# A nanobody against a Rhodococcus anti-sigma factor

The site on this Rhodococcus anti-sigma factor poses a mixed chemical problem. Its largely helical surface sets leucine and isoleucine beside both acidic and basic side chains, so a binder must cover hydrocarbon without stranding a charge. All structures and effects on binding described here are computational predictions, not laboratory measurements.

Target sequence: MPSAPEPEPGGAGIPTTLSVPALHAQLPVVRMLTEMVAMHSGCTLDQVSDLKLAVDQICTLLIDAAAPASEITCRFHGGREVFDIEVTATTVRPWRPAPDSLDWRIVELLADTVSASETPSPNGETAESTVKLSIGMPA

Starting nanobody, the first lead: QVQLQESGGGLVQAGGSLRLSCAASGNIDSFALMGWYRQAPGKEREFVAAISSSGRTIYADSVKGRFTISRDNAKNTVYLQMNSLKPEDTAVYYCASIGDNYWGQGTQVTVSS

This is the structural model for those sequences.
């Protein structure tokens, strides 16, 4: 059985998780935590600015598709070379971004990698929809 | 309060070049994603290009390879270098803070054949 992950110098490798109701009114809390975690993980101020907008846009897209009374969950993970964010929501149907939409192209602009995936519920009425993004941190 | 001021528009012959500038002032947090849109007479406003605070860029397919967006964060200024201009590029060009939906007043670009 592997031991717990060892922390890296500077606090990297310890994920931070935030869950809030899937409501637009919760976006300021998400933005503030994104800023705090990204700065603590060593992202530049310009990277923090990009990440805050990326998370805001991703959350907006997922909240617009979210099932009633559901939550949106953000996981933040700072590694030595990469900072990752994963946003997950329960959506009223399998949700995927329209790949040529401006909204999605903006999300892709704000990070080094972005991907979306979904896992439909057994009855097909909802899905767990996830957007992952990452950026490379300065050496 | 954010203010965006475009400049650099004008009349140019097809195949020519123009450089648009957008000076931004106000709340600096509003300038994370800056870009350009354009609107030709009788058409909807369309996306042209955007640049993030860290310098990442995206372009509409119709302008890729001809237009270059850049920014100077110290001056809070965004530029659009437009090369190989075509009559189809004729439009009012608007600077925008895309995340916050702030818009400039627009600058006219007219490309004559």
């Amino acid at each position: 059985m592997p031991s717990a992950p060892e922390p890296e110098p500077g606090g990297a490798g310890i994920p931070t998780t935030l869950s809030v109701p899937a409501l637009h009114a919760q976006l300021p809390v998400v933005r503030m935590l994104t800023e705090m975690v990204a700065m603590h993980s060593g992202c530049t101020l310009d990277q923090v600015s990009d990440l805050k907008l990326a998370v805001d846009q991703i959350c907006t897209l997922l909240i617009d598709a979210a099932a009633p009374a559901s939550e949106i969950t953000c996981r933040f993970h700072g590694g030595r070379e990469v900072f990752d964010i994963e946003v997950t929501a329960t959506t009223v149907r399998p949700w995927r971004p329209a790949p040529d939409s401006l909204d999605w192209r903006i999300v892709e602009l704000l990070a080094d990698t972005v991907s979306a995936s979904e896992t439909p519920s057994p009855n097909g009425e909802t899905a767990e929809s996830t957007v992952k993004l990452s950026i490379g941190m300065p050496a | 309060q954010v203010q965006l001021q475009e400049s650099g528009g004008g009349l140019v012959q097809a195949g020519g070049s123009l450089r648009l500038s957008c000076a931004a002032s106000g709340n600096i947090d509003s300038f994370a994603l800056m870009g350009w849109y354009r609107q030709a007479p009788g058409k909807e406003r369309e996306f042209v290009a955007a640049i993030s605070s860290s310098g990442r860029t995206i372009y509409a397919d119709s302008v890729k390879g001809r237009f270059t967006i850049s920014r100077d964060n110290a001056k809070n200024t965004v530029y659009l270098q437009m090369n190989s201009l075509k009559p189809e590029d004729t439009a009012v060009y608007y600077c925008a803070s895309i995340g916050d939906n702030y818009w400039g007043q627009g600058t006219q670009v007219t490309v004559s054949s």

Residues are numbered sequentially along each chain, not by an antibody scheme.

## CDR2 and neighbouring positions

The first mutant is Arg56Tyr + Ile58Tyr. The binder's Arg56 lies against target Leu109, Leu110 and Ala111, hydrogen-bonds to the Ala111 backbone and forms a salt bridge with Asp112, while Ile58 rests on Arg105 and Leu109. The prediction is a large loss in affinity, and no reliable binding geometry emerges. Lost charge pairing or crowding by the rings could be responsible.

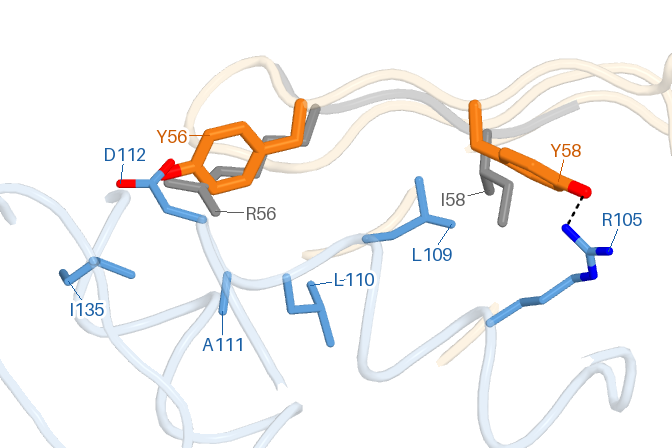
Arg56Tyr + Ile58Tyr near target Arg105, Leu109 and Asp112, with old side chains gray, new ones orange and target residues blue. Throughout, dashed lines are the polar contacts of just the one model drawn; the text goes by what most predictions agree on, which may be fewer bonds.

Ser52Lys + Ile98Pro replaces the binder's hydrogen-bonding partner for target Asp50, along with a CDR3 residue that grazes Ile106. Relative to the current lead, it sharply reduces predicted binding, and the model cannot place it with confidence. Lysine complements an aspartate in charge but may be too long here, and proline may distort CDR3.

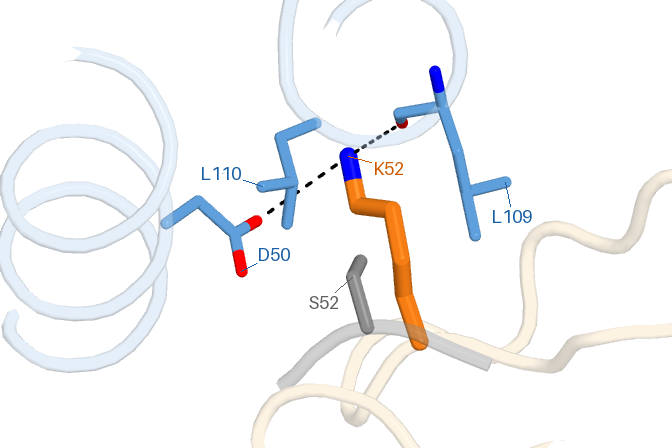
Ser52Lys beside target Asp50, Leu109 and Leu110.

The binder's Leu33, in CDR1, sits against target Leu53 and Ile106. With Leu33Lys, predicted binding weakens. The lysine keeps Ile106 but loses Leu53, and binder Ser53 gives up its hydrogen bond to Asp46. Binder Ser52 now meets Leu109 and Arg56 pairs with Asp50, but these gains apparently cannot offset a charge in a hydrophobic patch.

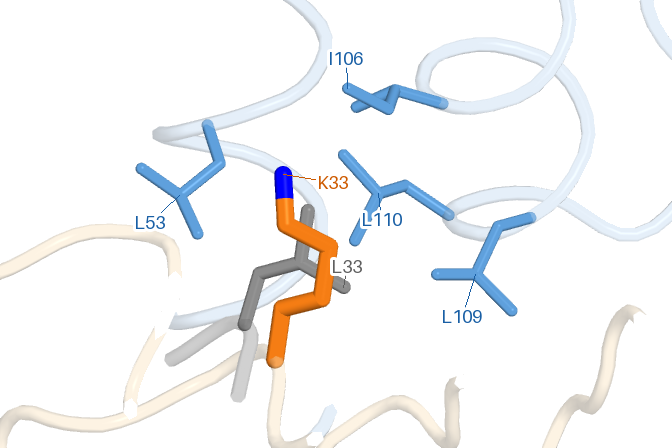
Leu33Lys among target Leu53, Ile106, Leu109 and Leu110.

Ser53Lys + Arg56Leu removes the binder's arginine and a serine that hydrogen-bonds to target Asp46 and, through its backbone, to Asp50. When these swaps enter the current lead, computed binding declines. Lys53 lies against Asp46 and Ser49 without forming a salt bridge, Leu56 retains only Leu109, and binder Ser54 loses its backbone bond to Asp50. Losing the arginine's polar contacts is a plausible cause, though not an isolated one.

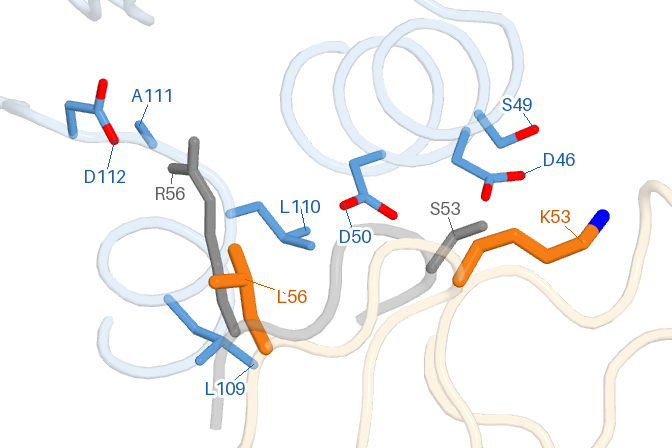
Ser53Lys + Arg56Leu near target Asp46, Asp50, Leu109 and Asp112.

Leu33Trp + Ser53Asn enlarges the binder residues facing target Leu53 and Ile106 on one hand and Asp46 on the other. Modelled against the target, it shows a large loss in affinity and no dependable pose. Tryptophan may be too bulky for the leucine's place, although the asparagine could also contribute.

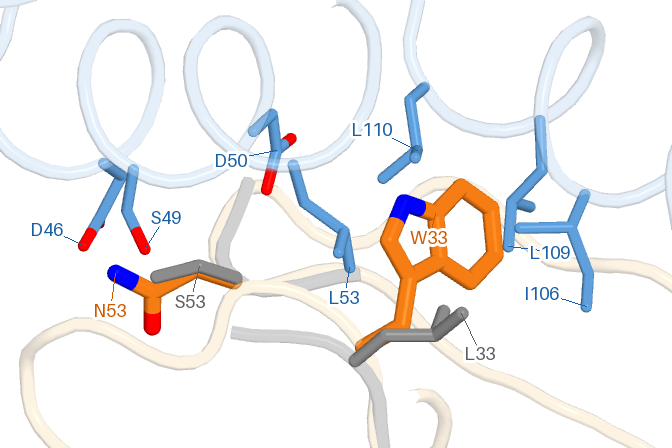
Leu33Trp + Ser53Asn laid onto the earlier design's pose, near target Asp46, Leu53 and Ile106.

Ser52Gln + Tyr59Trp alters the binder's serine at target Asp50 and a tyrosine whose backbone hydrogen-bonds to Arg105. The effect is to reduce expected binding severely, leaving the complex's geometry uncertain. A backbone bond need not depend on the side chain, so suspicion leans toward the longer residue at position 52.

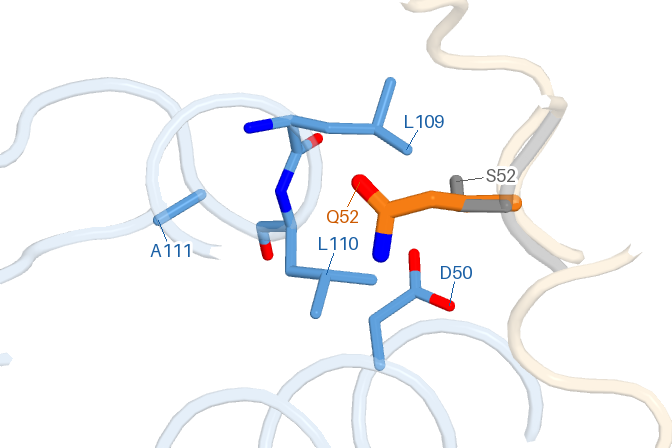
Ser52Gln laid onto the earlier design's pose, beside target Asp50, Leu109 and Leu110.

## CDR3 and the surroundings of target Asp50

In the binder, Ser53 offers its hydroxyl to target Asp46, and Gly99 only brushes Leu53. With Ser53Ala + Gly99Asn, predicted binding improves, and this mutant becomes the current lead. Ala53 keeps the contact with Asp46 and the backbone bond to Asp50, Asn99 settles against Leu53, and Arg56 adds a salt bridge to Asp50. The hydroxyl thus seems dispensable and the fuller CDR3 contact may help, but neither swap can be credited alone.

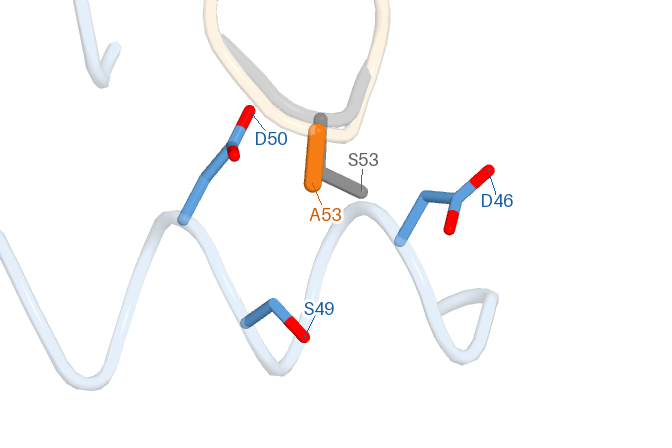
Ser53Ala beside target Asp46, Ser49 and Asp50.

Thr57His + Ile98Val changes binder residues that skim target Leu109 and Ile106, respectively. When the pair is introduced, computed binding holds steady, and the lead is retained. Both contacts stay marginal, which may explain the tolerance.

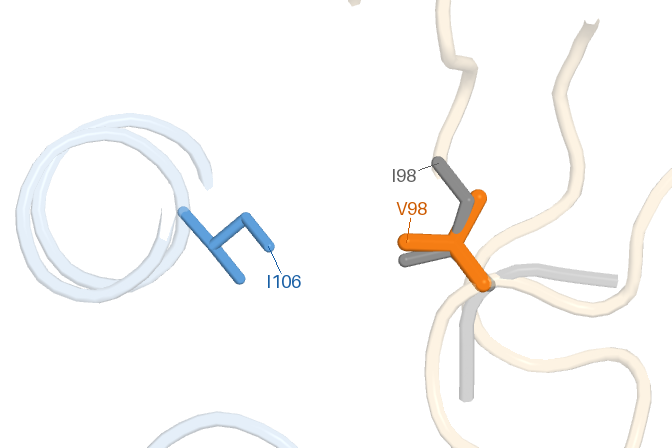
Ile98Val beside target Ile106.

Ser52Val + Asn99Ser removes the binder hydroxyl bonded to target Asp50 and shortens the side chain on Leu53. The mutant shows a predicted loss in affinity. Ser99 still reaches Leu53, while Val52 presses against Asp50, Leu109 and Leu110. Binder Asp29 gains a salt bridge to target Lys52, but Ser54 leaves Asp46, and Arg56 leaves Leu110 and moves its hydrogen bond from the backbone of Ala111 to that of Leu109. Extra packing probably does not repay a lost hydrogen bond to a carboxylate.

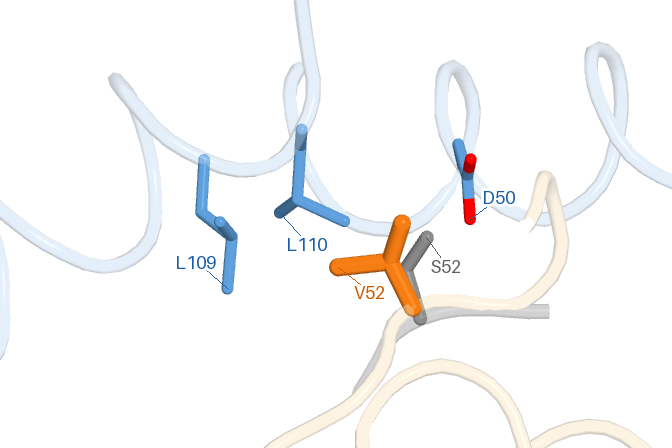
Ser52Val against target Asp50, Leu109 and Leu110.

Ile98Met puts a longer, more flexible side chain at the binder's glancing contact with target Ile106. It does essentially nothing to predicted binding and is not kept. Methionine reaches both Leu102 and Ile106, but apparently too lightly to matter.

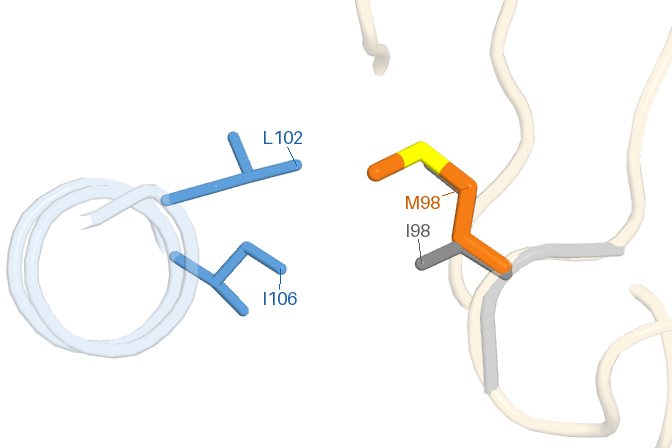
Ile98Met near target Leu102 and Ile106.

The binder's Ser52 bonds to target Asp50, and its Ile58 covers Arg105 and Leu109. With Ser52Asn + Ile58Tyr, modelled binding weakens greatly and the nanobody shifts. Asn52 bonds to Asp50 and the Leu109 backbone, and Ile98 closes on Ile106. However, Tyr58 loses Arg105 and scarcely meets Leu109, while Ser54 and Arg56 part from Asp46 and Leu110, respectively. Both mutants containing Tyr58 fare badly, suggesting that the ring fits poorly, though neither isolates it.

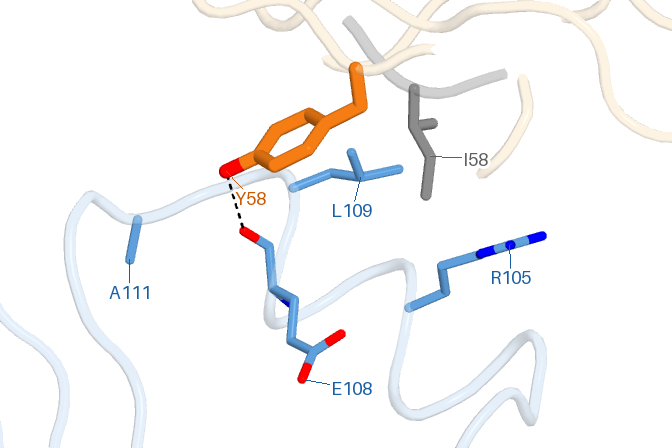
Ile58Tyr near target Arg105, Glu108 and Leu109.

Ser52Asp + Thr57Ser puts an acid in place of the binder's serine at target Asp50 and trims the threonine bordering Leu109. When these swaps are made, predicted binding declines steeply, and no trustworthy pose is found. Repulsion between the aspartates is a likely reason.

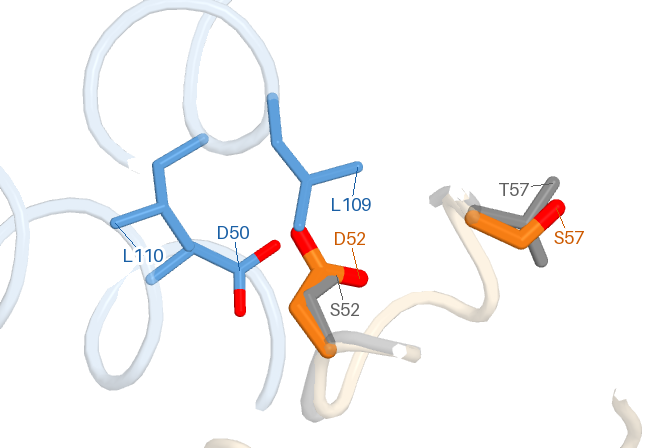
Ser52Asp + Thr57Ser laid onto the earlier design's pose, near target Asp50, Leu109 and Leu110.

Ile98Val, now alone, shortens the binder side chain at the edge of target Ile106. It shows no appreciable change in computed affinity, and the lead stands. Valine makes the same faint contact, consistent with a peripheral position.

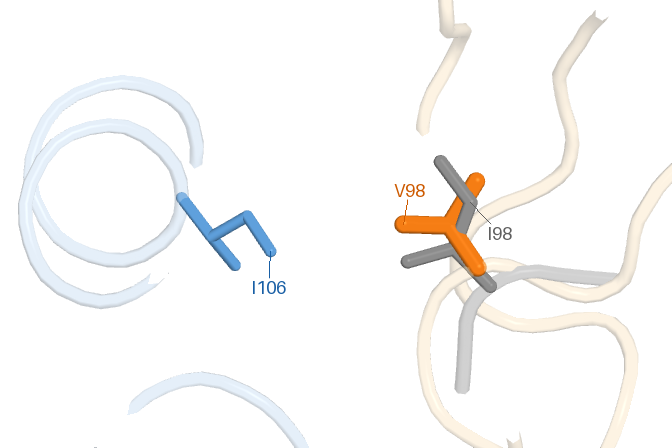
Ile98Val next to target Ile106.

## The flanks of CDR2 and the edge of CDR1

Ser54Thr adds a methyl group to a binder residue that touches target Asp46 and hydrogen-bonds to Asp50 through both backbone and side chain. The swap improves predicted binding and is carried forward. Threonine preserves these interactions and also reaches Gln47, so the gain plausibly comes from added packing with the hydroxyl intact. It comes despite Arg56 losing Leu110 and its bond to the Ala111 backbone.

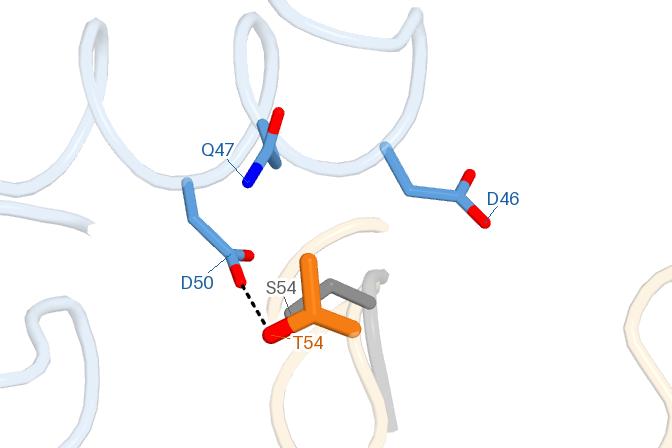
Ser54Thr beside target Asp46, Gln47 and Asp50.

The binder's Thr57 lies just within reach of target Leu109. With Thr57Ile, expected binding weakens, so threonine stays. Isoleucine touches Leu109 no more firmly, and Arg56 even regains Leu110. The contacts do not explain this loss.

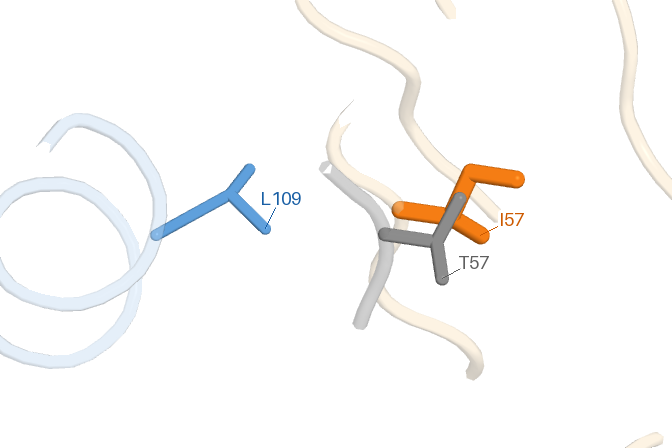
Thr57Ile near target Leu109.

Asp29Glu + Ile58Leu lengthens a CDR1 acid that has no consistent target contact and reshapes the binder side chain on target Arg105 and Leu109. When the pair is introduced, predicted binding improves, giving a new lead. Glu29 forms a salt bridge with target Lys52, although it also approaches the like-charged Glu35, and Leu58 keeps the isoleucine's partners. Longer reach, better aliphatic fit or both may account for the gain.

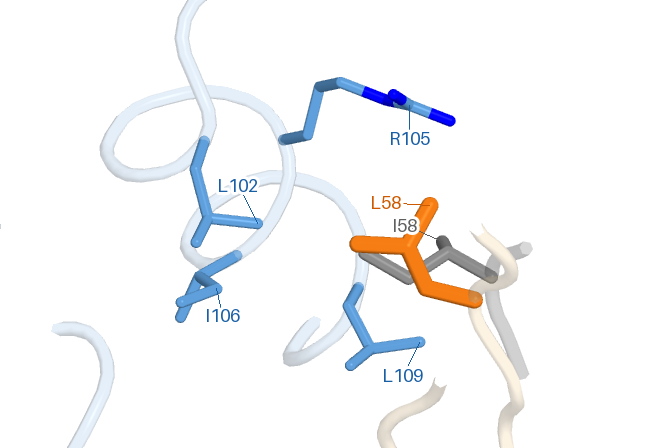
Ile58Leu among target Leu102, Arg105, Ile106 and Leu109.

## What the target asks of a binder

The best design combines Asp29Glu + Ser53Ala + Ser54Thr + Ile58Leu + Gly99Asn. It is predicted to bind far better than the starting nanobody, through a confidently modelled interface.

Final sequence: QVQLQESGGGLVQAGGSLRLSCAASGNIESFALMGWYRQAPGKEREFVAAISATGRTLYADSVKGRFTISRDNAKNTVYLQMNSLKPEDTAVYYCASINDNYWGQGTQVTVSS

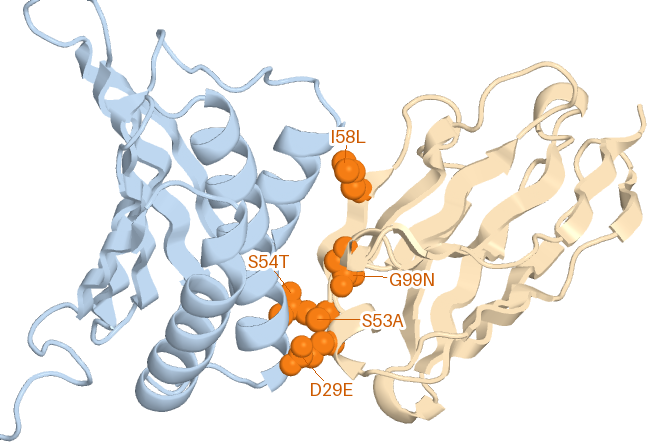
The final complex, with the target pale blue, the binder pale orange and the side chains that differ from the start as orange spheres.

The predictions favor a CDR2 built around target Asp50. The binder offers it small hydroxyl side chains at Ser52 and Thr54, backbone bonds from Ala53 and Thr54, and the long, positive Arg56, which also pairs with Asp112. Every mutant replacing Ser52 or Arg56 is predicted to bind less well, although each carries a second swap.

Around this polar centre, the models favor medium-sized aliphatic side chains: binder Leu33 on target Ile106, and Leu58 on Arg105 and Leu109. The binder's Phe47 covers Leu102, its Tyr59 backbone holds Arg105, its Asn99 meets target Leu53, and its Glu29 reaches target Lys52. Position 98 accepts isoleucine, valine or methionine about equally.

The clearest swaps to avoid, on these predictions, are lysine at binder position 33 and isoleucine at 57. Paired swaps also caution against aromatic bulk at 33 or 58, and against anything larger than serine, charged or not, at 52.